The target was nitrogen regulatory protein P-II from Bacillota.

Target sequence: MSKMTKIDIIARPEKLEELKGALNAIGVQGMTVSQVFGCGLQKGHTEVYRGQEYSVNLLPMIKLETVVCEVLVEDVLETARQTLQTGRVGDGKIFVYTIDDCMRIRTGTRGSRAIIDDEVVDE

Starting minibinder sequence: SGWYFIDPEKMTAGEVIENILEIFQDFAQEFVEDKATVEQLERLVEQMAGVFETVADYMGMTDGERATFYEKLAALRVYWRGRVEEANQ

This is the structural model for those sequences.
């Protein structure tokens, strides 16, 4: 019985199409995308005030969610990292969760078979 | 200096309120450490209210939910203003 893993990837919105393509290329099927917000503190200086100046930034980000079989997890993590990495703050984060069970609503299929594209594999 | 994530699709209004207040407190702690002025703290409060209003509008928060945030923010403002004043003595 294969373990299932949910992977949540938070990334810059402009990387979304590249990320989807890269994940599709390694066999990831079924992805959902939603909007999240990134919030951060920026520090700087002005001519009028010679000390520290602060600004709060709020940026739209995307979250891509997918569930994969355990054997694919490391490929997903590495692919996402390579696709998303710029080296700058704000590249994103990846969260990894264990999934106990899954059901395909159409057929009642349980477990890892429920996360495989039913047009390709129908077991 | 860290980045925080607010996920309104996975959070209740109450959870978002607490998340934003926690972010405010982390930033306020940086202000204390930097010996920021009271005026800078007051600007942080205004900026965090702006963050909250953007997220609250996105989620369609009720007037009651928004009032809850402002009650809690007001209490935290008093606490952190004292911390900033103390750090500058």
């Amino acid at each position: 019985m294969s373990k299932m893993t949910k992977i949540d990837i938070i990334a810059r919105p402009e990387k979304l199409e590249e990320l989807k393509g890269a994940l599709n290329a390694i066999g990831v099927q079924g992805m959902t995308v939603s909007q999240v917000f990134g919030c951060g503190l920026q520090k700087g200086h002005t001519e009028v005030y010679r000390g520290q100046e602060y600004s709060v930034n709020l940026l739209p980000m995307i979250k891509l969610e997918t569930v994969v079989c355990e054997v694919l997890v490391e490929d997903v993590l590495e692919t996402a990292r390579q696709t998303l990495q710029t080296g700058r703050v704000g590249d994103g984060k990846i969260f990894v969760y264990t999934i106990d069970d899954c059901m395909r609503i159409r057929t009642g299929t349980r477990g890892s078979r429920a996360i495989i594209d039913d047009e390709v594999v129908d077991e | 200096s860290g980045w925080y994530f607010i996920d309104p699709e996975k959070m209740t209004a109450g959870e978002v309120i607490e998340n934003i207040l926690e972010i405010f407190q982390d930033f306020a702690q940086e202000f204390v450490e930097d010996k920021a002025t009271v005026e800078q703290l007051e600007r942080l409060v205004e900026q965090m209210a702006g963050v909250f209003e953007t997220v609250a509008d996105y989620m369609g928060m009720t007037d009651g939910e928004r009032a809850t945030f402002y009650e809690k923010l007001a209490a935290l403002r008093v606490y952190w203003r004292g911390r900033v004043e103390e750090a500058n003595q």

All structures and binding outcomes described here were computed predictions, not laboratory measurements.

## Step 1: Tyr4, Asn19 and Tyr58

The first step mutated binder tyrosine 4 to histidine, asparagine 19 to glutamine and tyrosine 58 to phenylalanine. Tyr4, in the binder's strand, shared a backbone hydrogen bond with target Cys39. Asn19 had no lasting contact, and Tyr58, in the second helix, rested against target Gln35 and Phe37.

Predicted affinity rose, and this design became the reference for further mutations. His4 and Phe58 kept the old contacts, Gln19 made none, and binder Phe5 additionally reached target Phe95. No single mutation could be credited.

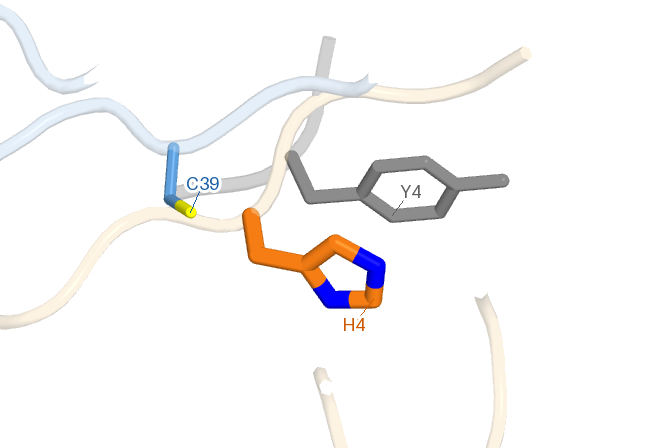
Tyrosine 4 to histidine beside target Cys39, with the old side chain gray, the new one orange and the target's residue blue. Here and below, any dashes link polar atoms that lie close in one sampled model; the text follows the consensus of the predictions, so the two can differ.

## Step 2: Pro8

Binder proline 8, a loop residue lying against target Phe37, was mutated to asparagine. The variant was predicted to bind worse and was dropped. Asn8 still touched Phe37, but binder Phe5 lost target Phe95. Proline's rigidity may have helped hold the loop and adjoining strand in place.

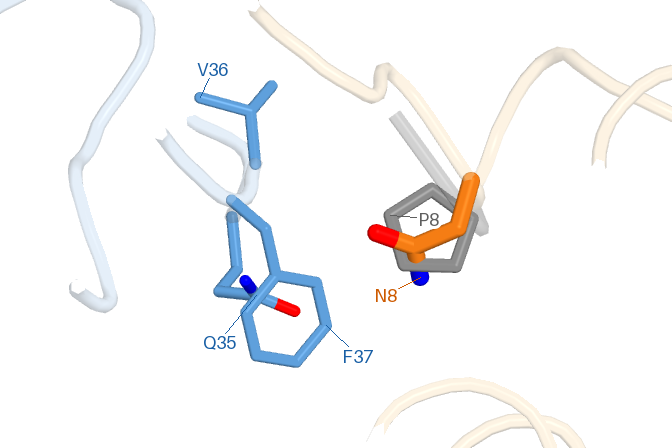
Proline 8 to asparagine, with target Gln35, Val36 and Phe37.

## Step 3: Phe31

In the binder's first helix, phenylalanine 31, which contacted target Leu41 and Tyr54, was mutated to tyrosine. It scored about level with the reference, which stayed. Tyr31 kept both contacts, so the added hydroxyl apparently mattered little.

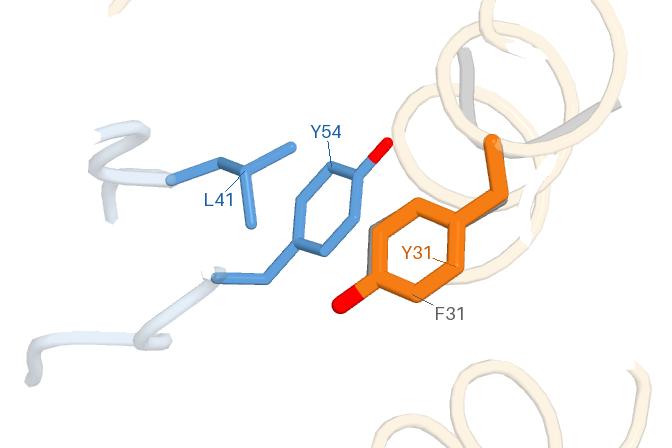
Phenylalanine 31 to tyrosine, with target Leu41 and Tyr54.

## Step 4: Glu9, Glu30 and Val51

This step mutated binder glutamate 9 to methionine, glutamate 30 to aspartate and valine 51 to histidine. Glu9 grazed target Ser34 and Gln35, Glu30 touched target Leu41 and formed a salt bridge with Lys43, and Val51 sat against target Cys39 and Leu58.

Predicted affinity fell, and the reference stood. Met9 remained peripheral, while the shorter Asp30 lost the bridge. His51 left Cys39 and hydrogen-bonded to the backbone of target Val56. Either the lost charge pair or a polar ring in a nonpolar spot could have been responsible.

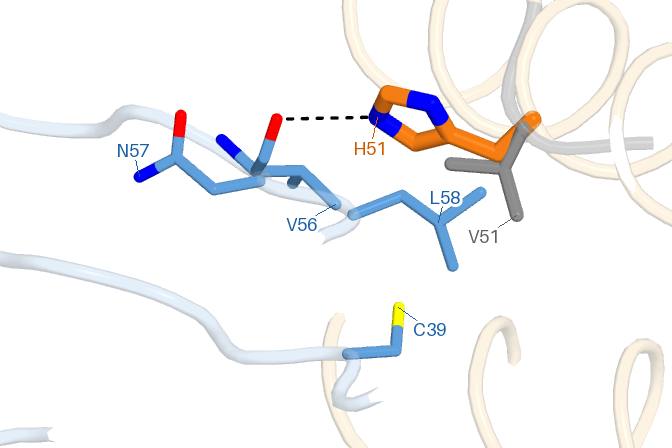
Valine 51 to histidine, with target Cys39, Val56 and Leu58.

## Step 5: Phe31

Binder phenylalanine 31, against target Leu41 and Tyr54, was next mutated to methionine. The mutation was predicted to be tolerated, without displacing the reference. Met31 touched only Tyr54, suggesting that this position could do without Leu41.

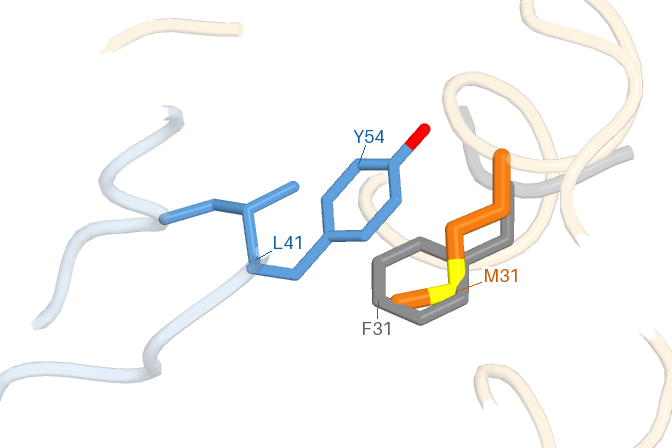
Phenylalanine 31 to methionine, with target Leu41 and Tyr54.

## Step 6: Ser1, Gly2 and Phe58

Binder serine 1 went to isoleucine, glycine 2 to tyrosine and phenylalanine 58 to glutamine. Ser1 had hydrogen-bonded to the backbone of target Leu41, Gly2 had brushed target Cys39 and Gly40, and Phe58 had covered target Gln35 and Phe37.

The design scored below the reference and was set aside. Ile1 traded the hydrogen bond for contact with target Gln42 and Val89, Tyr2 made only glancing contact, and Gln58 kept just Phe37. Losing the hydrogen bond or the aromatic ring may explain the result.

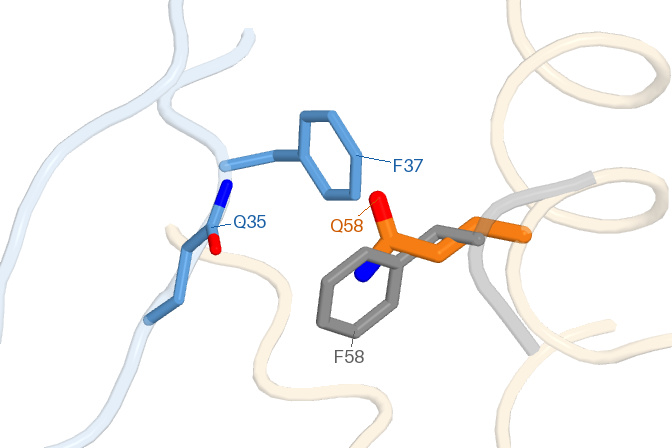
Phenylalanine 58 to glutamine, with target Gln35 and Phe37.

## Step 7: Phe5, Glu9 and Phe31

The binder mutations were phenylalanine 5 to alanine, glutamate 9 to aspartate and phenylalanine 31 to leucine. Phe5 lay across target Ile10, Gly38, Lys93 and Phe95, Glu9 skimmed target Ser34 and Gln35, and Phe31 met target Leu41 and Tyr54.

Predicted affinity fell steeply, and none was kept. Ala5 and Asp9 hardly reached the target, Leu31 retained only Tyr54, and binder Trp3 lost target Cys39, Gly40 and Leu59. Removing the large side chain at position 5 plausibly loosened the strand, though that mutation was not isolated.

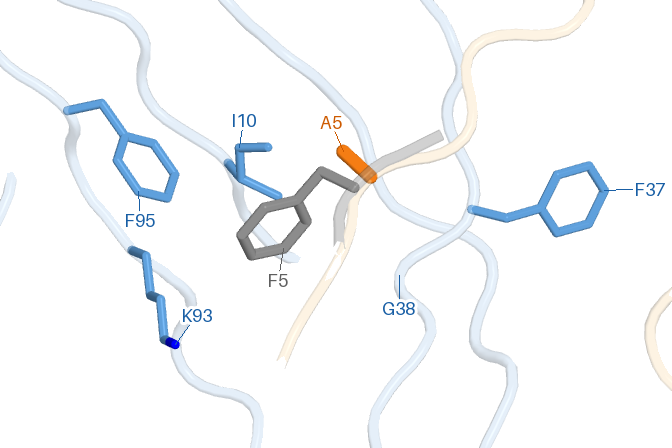
Phenylalanine 5 to alanine, with target Ile10, Gly38, Lys93 and Phe95.

## Step 8: Glu9, Asp34 and Leu44

Binder glutamate 9 was mutated to methionine, aspartate 34 to alanine and leucine 44 to phenylalanine. Asp34 formed a salt bridge with target Lys43 and a hydrogen bond with target Tyr54. Glu9 was peripheral, and Leu44 just reached target Val56.

The combination was predicted to be damaging and was discarded. Met9 changed little and Phe44 settled against Val56, but Ala34 lost both polar bonds, and binder Ala36 and Gln40 slipped off Tyr54. Those losses probably outweighed the added contact.

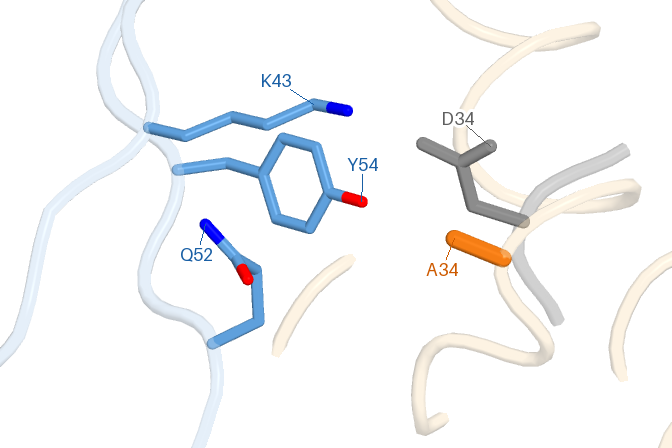
Aspartate 34 to alanine, with target Lys43, Gln52 and Tyr54.

## Step 9: Phe31

Binder phenylalanine 31 to leucine was now tried alone, replacing the ring beside target Leu41 and Tyr54. Predicted affinity held steady, and the reference remained. Leu31 again touched only Tyr54. This pointed to the other mutations, or their combination with this one, as the cause of the fall in step 7.

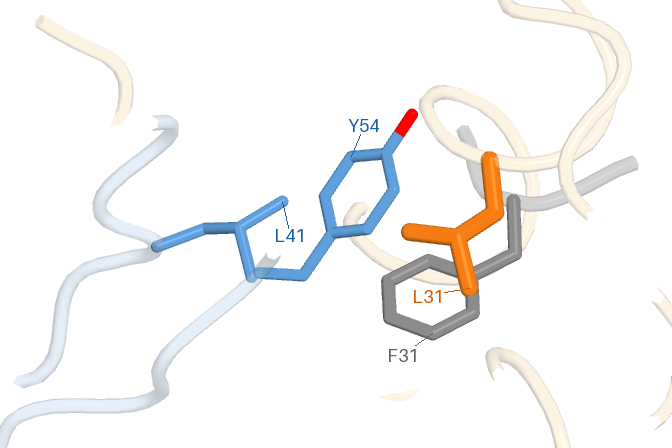
Phenylalanine 31 to leucine, with target Leu41 and Tyr54.

## Step 10: Phe5

Binder phenylalanine 5, in contact with target Ile10, Gly38, Lys93 and Phe95, was mutated to isoleucine. The variant was predicted to bind about equally well and was not adopted. Ile5 leaned on target Ile10 and Val36, and binder Trp3 gained target Asn57. A sizeable nonpolar side chain seemed sufficient, even without a ring.

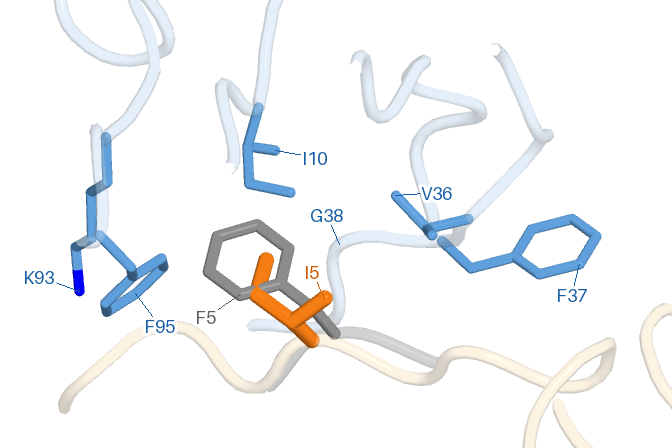
Phenylalanine 5 to isoleucine, with target Ile10, Val36, Lys93 and Phe95.

## Step 11: Phe27, Asp34 and Leu44

This step changed binder phenylalanine 27 to tyrosine, aspartate 34 to serine and leucine 44 to glutamate. Phe27 nestled among target Cys39, Gly40, Leu41 and Val56, Asp34 bonded to target Lys43 and Tyr54, and Leu44 grazed Val56.

The design scored far below the reference and was dropped. It could not be placed reliably on the target, so its contacts were unknown. Polar groups near nonpolar target residues and the lost charge at position 34 were both possible causes.

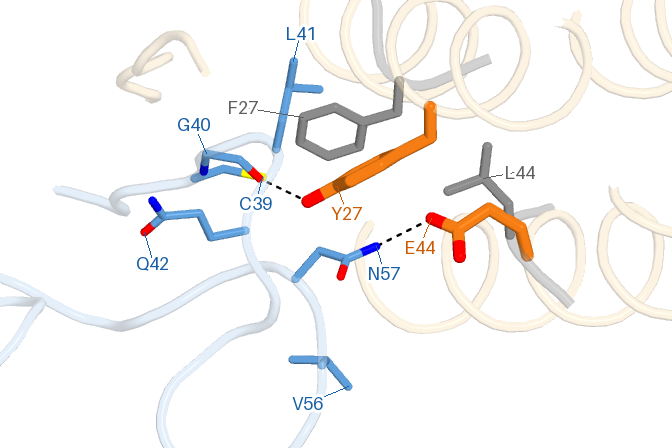
Phenylalanine 27 to tyrosine and leucine 44 to glutamate, with target Cys39, Gly40, Leu41 and Val56.

## Step 12: Glu9, Asp34 and Val51

Binder glutamate 9 went to arginine, aspartate 34 to serine and valine 51 to arginine. Glu9 had skimmed target Ser34 and Gln35, Asp34 had held target Lys43 and Tyr54, and Val51 had touched target Cys39 and Leu58.

This variant was predicted to bind much worse, leaving the reference unchanged. Its modelled position was too uncertain to interpret. A long, charged arginine may have fitted poorly in valine's place, and serine could not form aspartate's salt bridge.

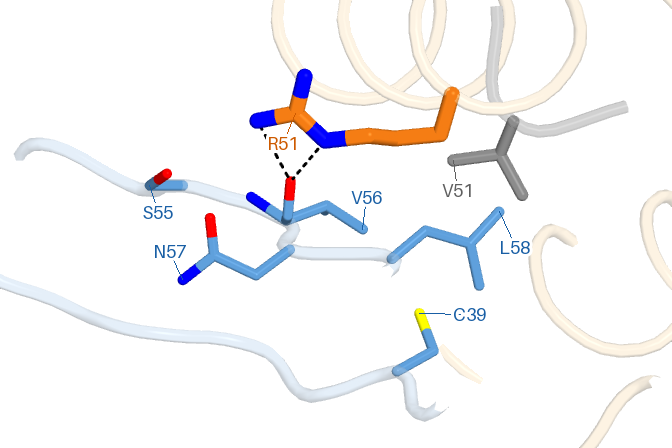
Valine 51 to arginine, with target Cys39, Val56 and Leu58.

## Step 13: Gln40

Binder glutamine 40, which hydrogen-bonded to the backbone of target Gln52 and touched target Tyr54, was mutated to asparagine. Predicted affinity was essentially unchanged, and the reference stayed. The shorter Asn40 kept Tyr54 but lost the hydrogen bond, which apparently contributed little.

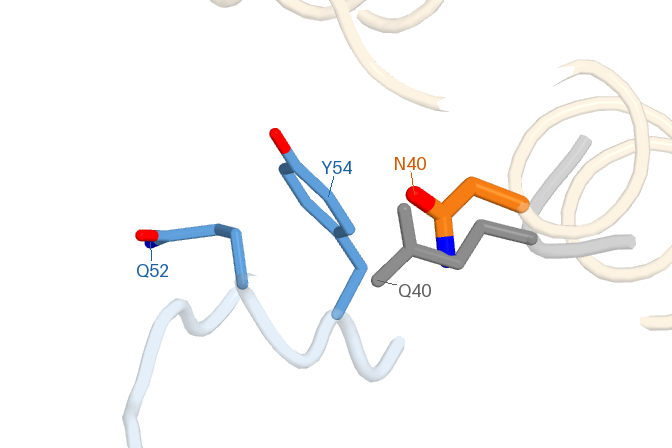
Glutamine 40 to asparagine, with target Gln52 and Tyr54.

## Step 14: Asp7

Binder aspartate 7, a loop residue touching target Val36 and forming a salt bridge with target Lys63, was mutated to glutamate. The mutation was predicted to be advantageous and entered the reference. Glu7 left Val36 but lay against Lys63 while keeping the bridge. Binder Trp3 gained target Asn57, and binder Glu9 settled onto target Gln35. The extra methylene may have let the charges pair with the loop better seated.

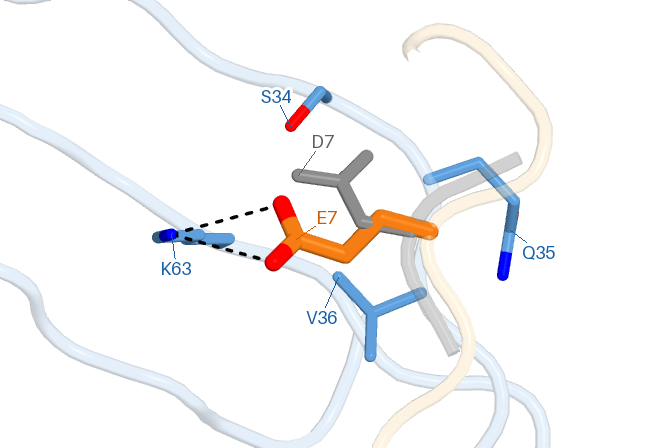
Aspartate 7 to glutamate, with target Gln35, Val36 and Lys63.

## Step 15: Phe5

Binder phenylalanine 5, now resting on target Ile10, Val36 and Gly38, was mutated to tyrosine. It scored about the same as the new reference and was not kept. Tyr5 touched target Ile10, Gly38 and Lys93, again suggesting that nonpolar bulk mattered more than exact shape.

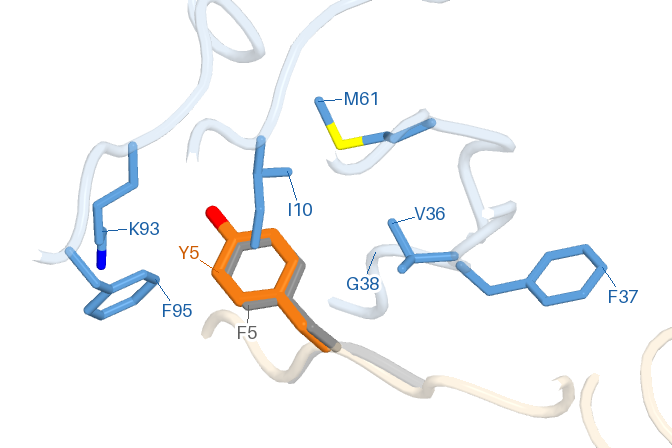
Phenylalanine 5 to tyrosine, with target Ile10, Val36, Gly38 and Lys93.

## Step 16: Glu7, Lys10 and Met48

The binder mutations were glutamate 7 to tyrosine, lysine 10 to histidine and methionine 48 to leucine. Glu7 paired with target Lys63. Lys10 sat near that like charge but paired with target Glu65, and Met48 touched target Val56.

Predicted affinity fell sharply, and the reference stood. Tyr7 contacted target Val36 and Lys63, His10 made only faint contact, and Leu48 kept Val56. The loss of both salt bridges was the likeliest cause.

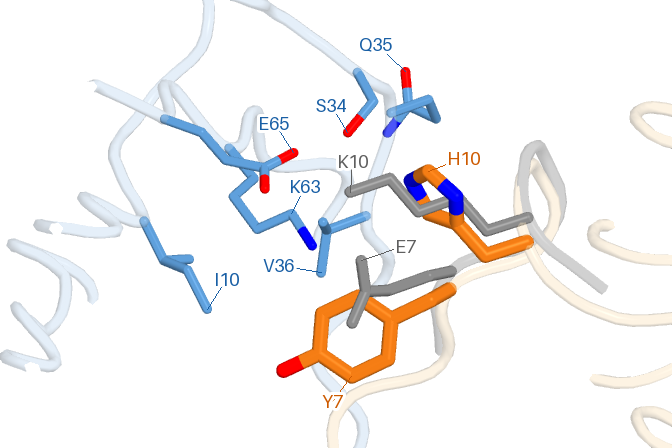
Glutamate 7 to tyrosine and lysine 10 to histidine, with target Val36, Lys63 and Glu65.

## Step 17: Ile6

Binder isoleucine 6, whose backbone hydrogen-bonded to that of target Phe37, was mutated to leucine. The variant was predicted to bind worse and was discarded. Leu6 kept the bond and even packed against Phe37, so the contacts did not explain the result. Isoleucine's stronger preference for strands might have mattered.

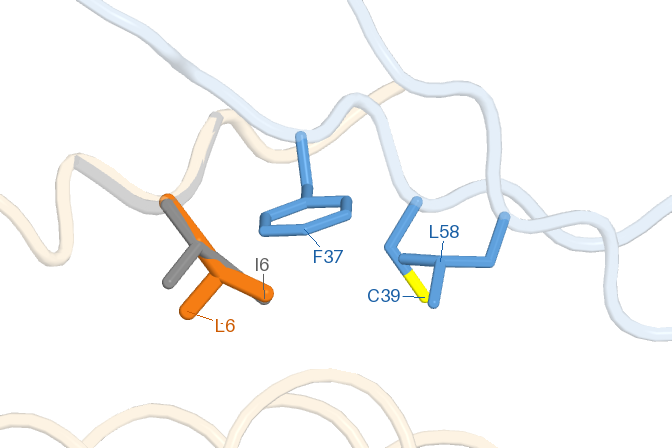
Isoleucine 6 to leucine, with target Phe37, Cys39 and Leu58.

## Step 18: Phe5, Pro8 and Leu44

Binder phenylalanine 5 was changed to histidine, proline 8 to glutamate and leucine 44 to methionine. Phe5 had contacted target Ile10, Val36 and Gly38, Pro8 had touched target Phe37, and Leu44 had brushed target Val56.

The set was predicted to be highly damaging and was dropped. Glu8 and Met44 preserved the old contacts, but His5 lost Gly38 and binder Trp3 lost target Asn57 and Leu59. A more polar position 5 and a looser loop may have unsettled the strand, despite a new backbone hydrogen bond between binder Gly2 and target Leu41.

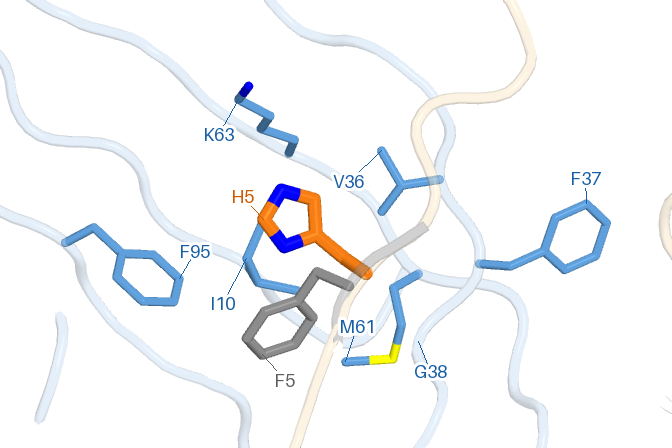
Phenylalanine 5 to histidine, with target Ile10, Val36 and Gly38.

## Step 19: Pro8, Glu30 and Leu44

This step mutated binder proline 8 to glutamate, glutamate 30 to isoleucine and leucine 44 to asparagine. Pro8 met target Phe37, Glu30 formed a salt bridge with target Lys43, and Leu44 lightly touched target Val56.

The design scored below the reference and was not kept. Glu8 retained Phe37, Ile30 exchanged the bridge for contact with target Leu41, and Asn44 stayed marginal. The missing proline and bridge echoed steps 2 and 4, and either could have contributed.

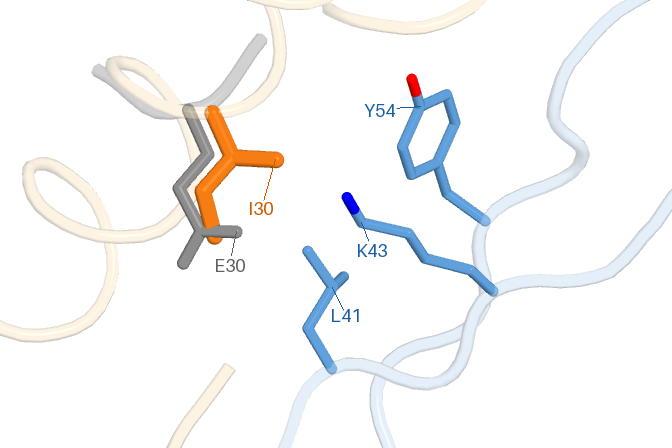
Glutamate 30 to isoleucine, with target Leu41, Lys43 and Tyr54.

## The final design and its lessons

The best design came from step 14 and was predicted to bind far better than the start. It carried tyrosine 4 to histidine, aspartate 7 to glutamate, asparagine 19 to glutamine and tyrosine 58 to phenylalanine.

Final sequence: SGWHFIEPEKMTAGEVIEQILEIFQDFAQEFVEDKATVEQLERLVEQMAGVFETVADFMGMTDGERATFYEKLAALRVYWRGRVEEANQ

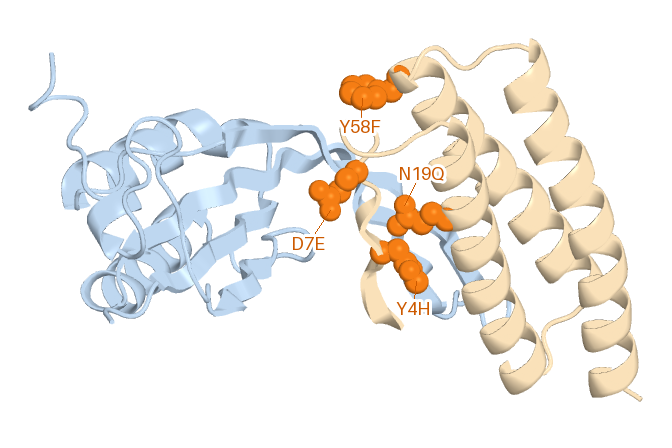
The final complex, with the target pale blue, the binder pale orange and the mutated side chains as orange spheres.

The predictions favored a binder strand paired through positions 4 and 6 with the backbone of target Cys39 and Phe37. Isoleucine was preferred to leucine at 6, and proline to asparagine at 8. Position 5 accepted phenylalanine, isoleucine or tyrosine. Binder Trp3, Phe27, Val51 and Phe58 supplied nonpolar contact around target Phe37, Cys39, Val56 and Leu58, although none was mutated alone. Position 31 accepted several large, mostly nonpolar side chains, and position 40 tolerated shortening.

Around this core, the predictions favored complementary charges: most clearly glutamate at 7 facing target Lys63, and probably lysine at 10 facing target Glu65 and acids at 30 and 34 facing target Lys43. Judging from combined mutations, the changes to avoid were breaking these pairs, making position 5 small or as polar as histidine, and putting polar or charged groups at 27, 51 or 58.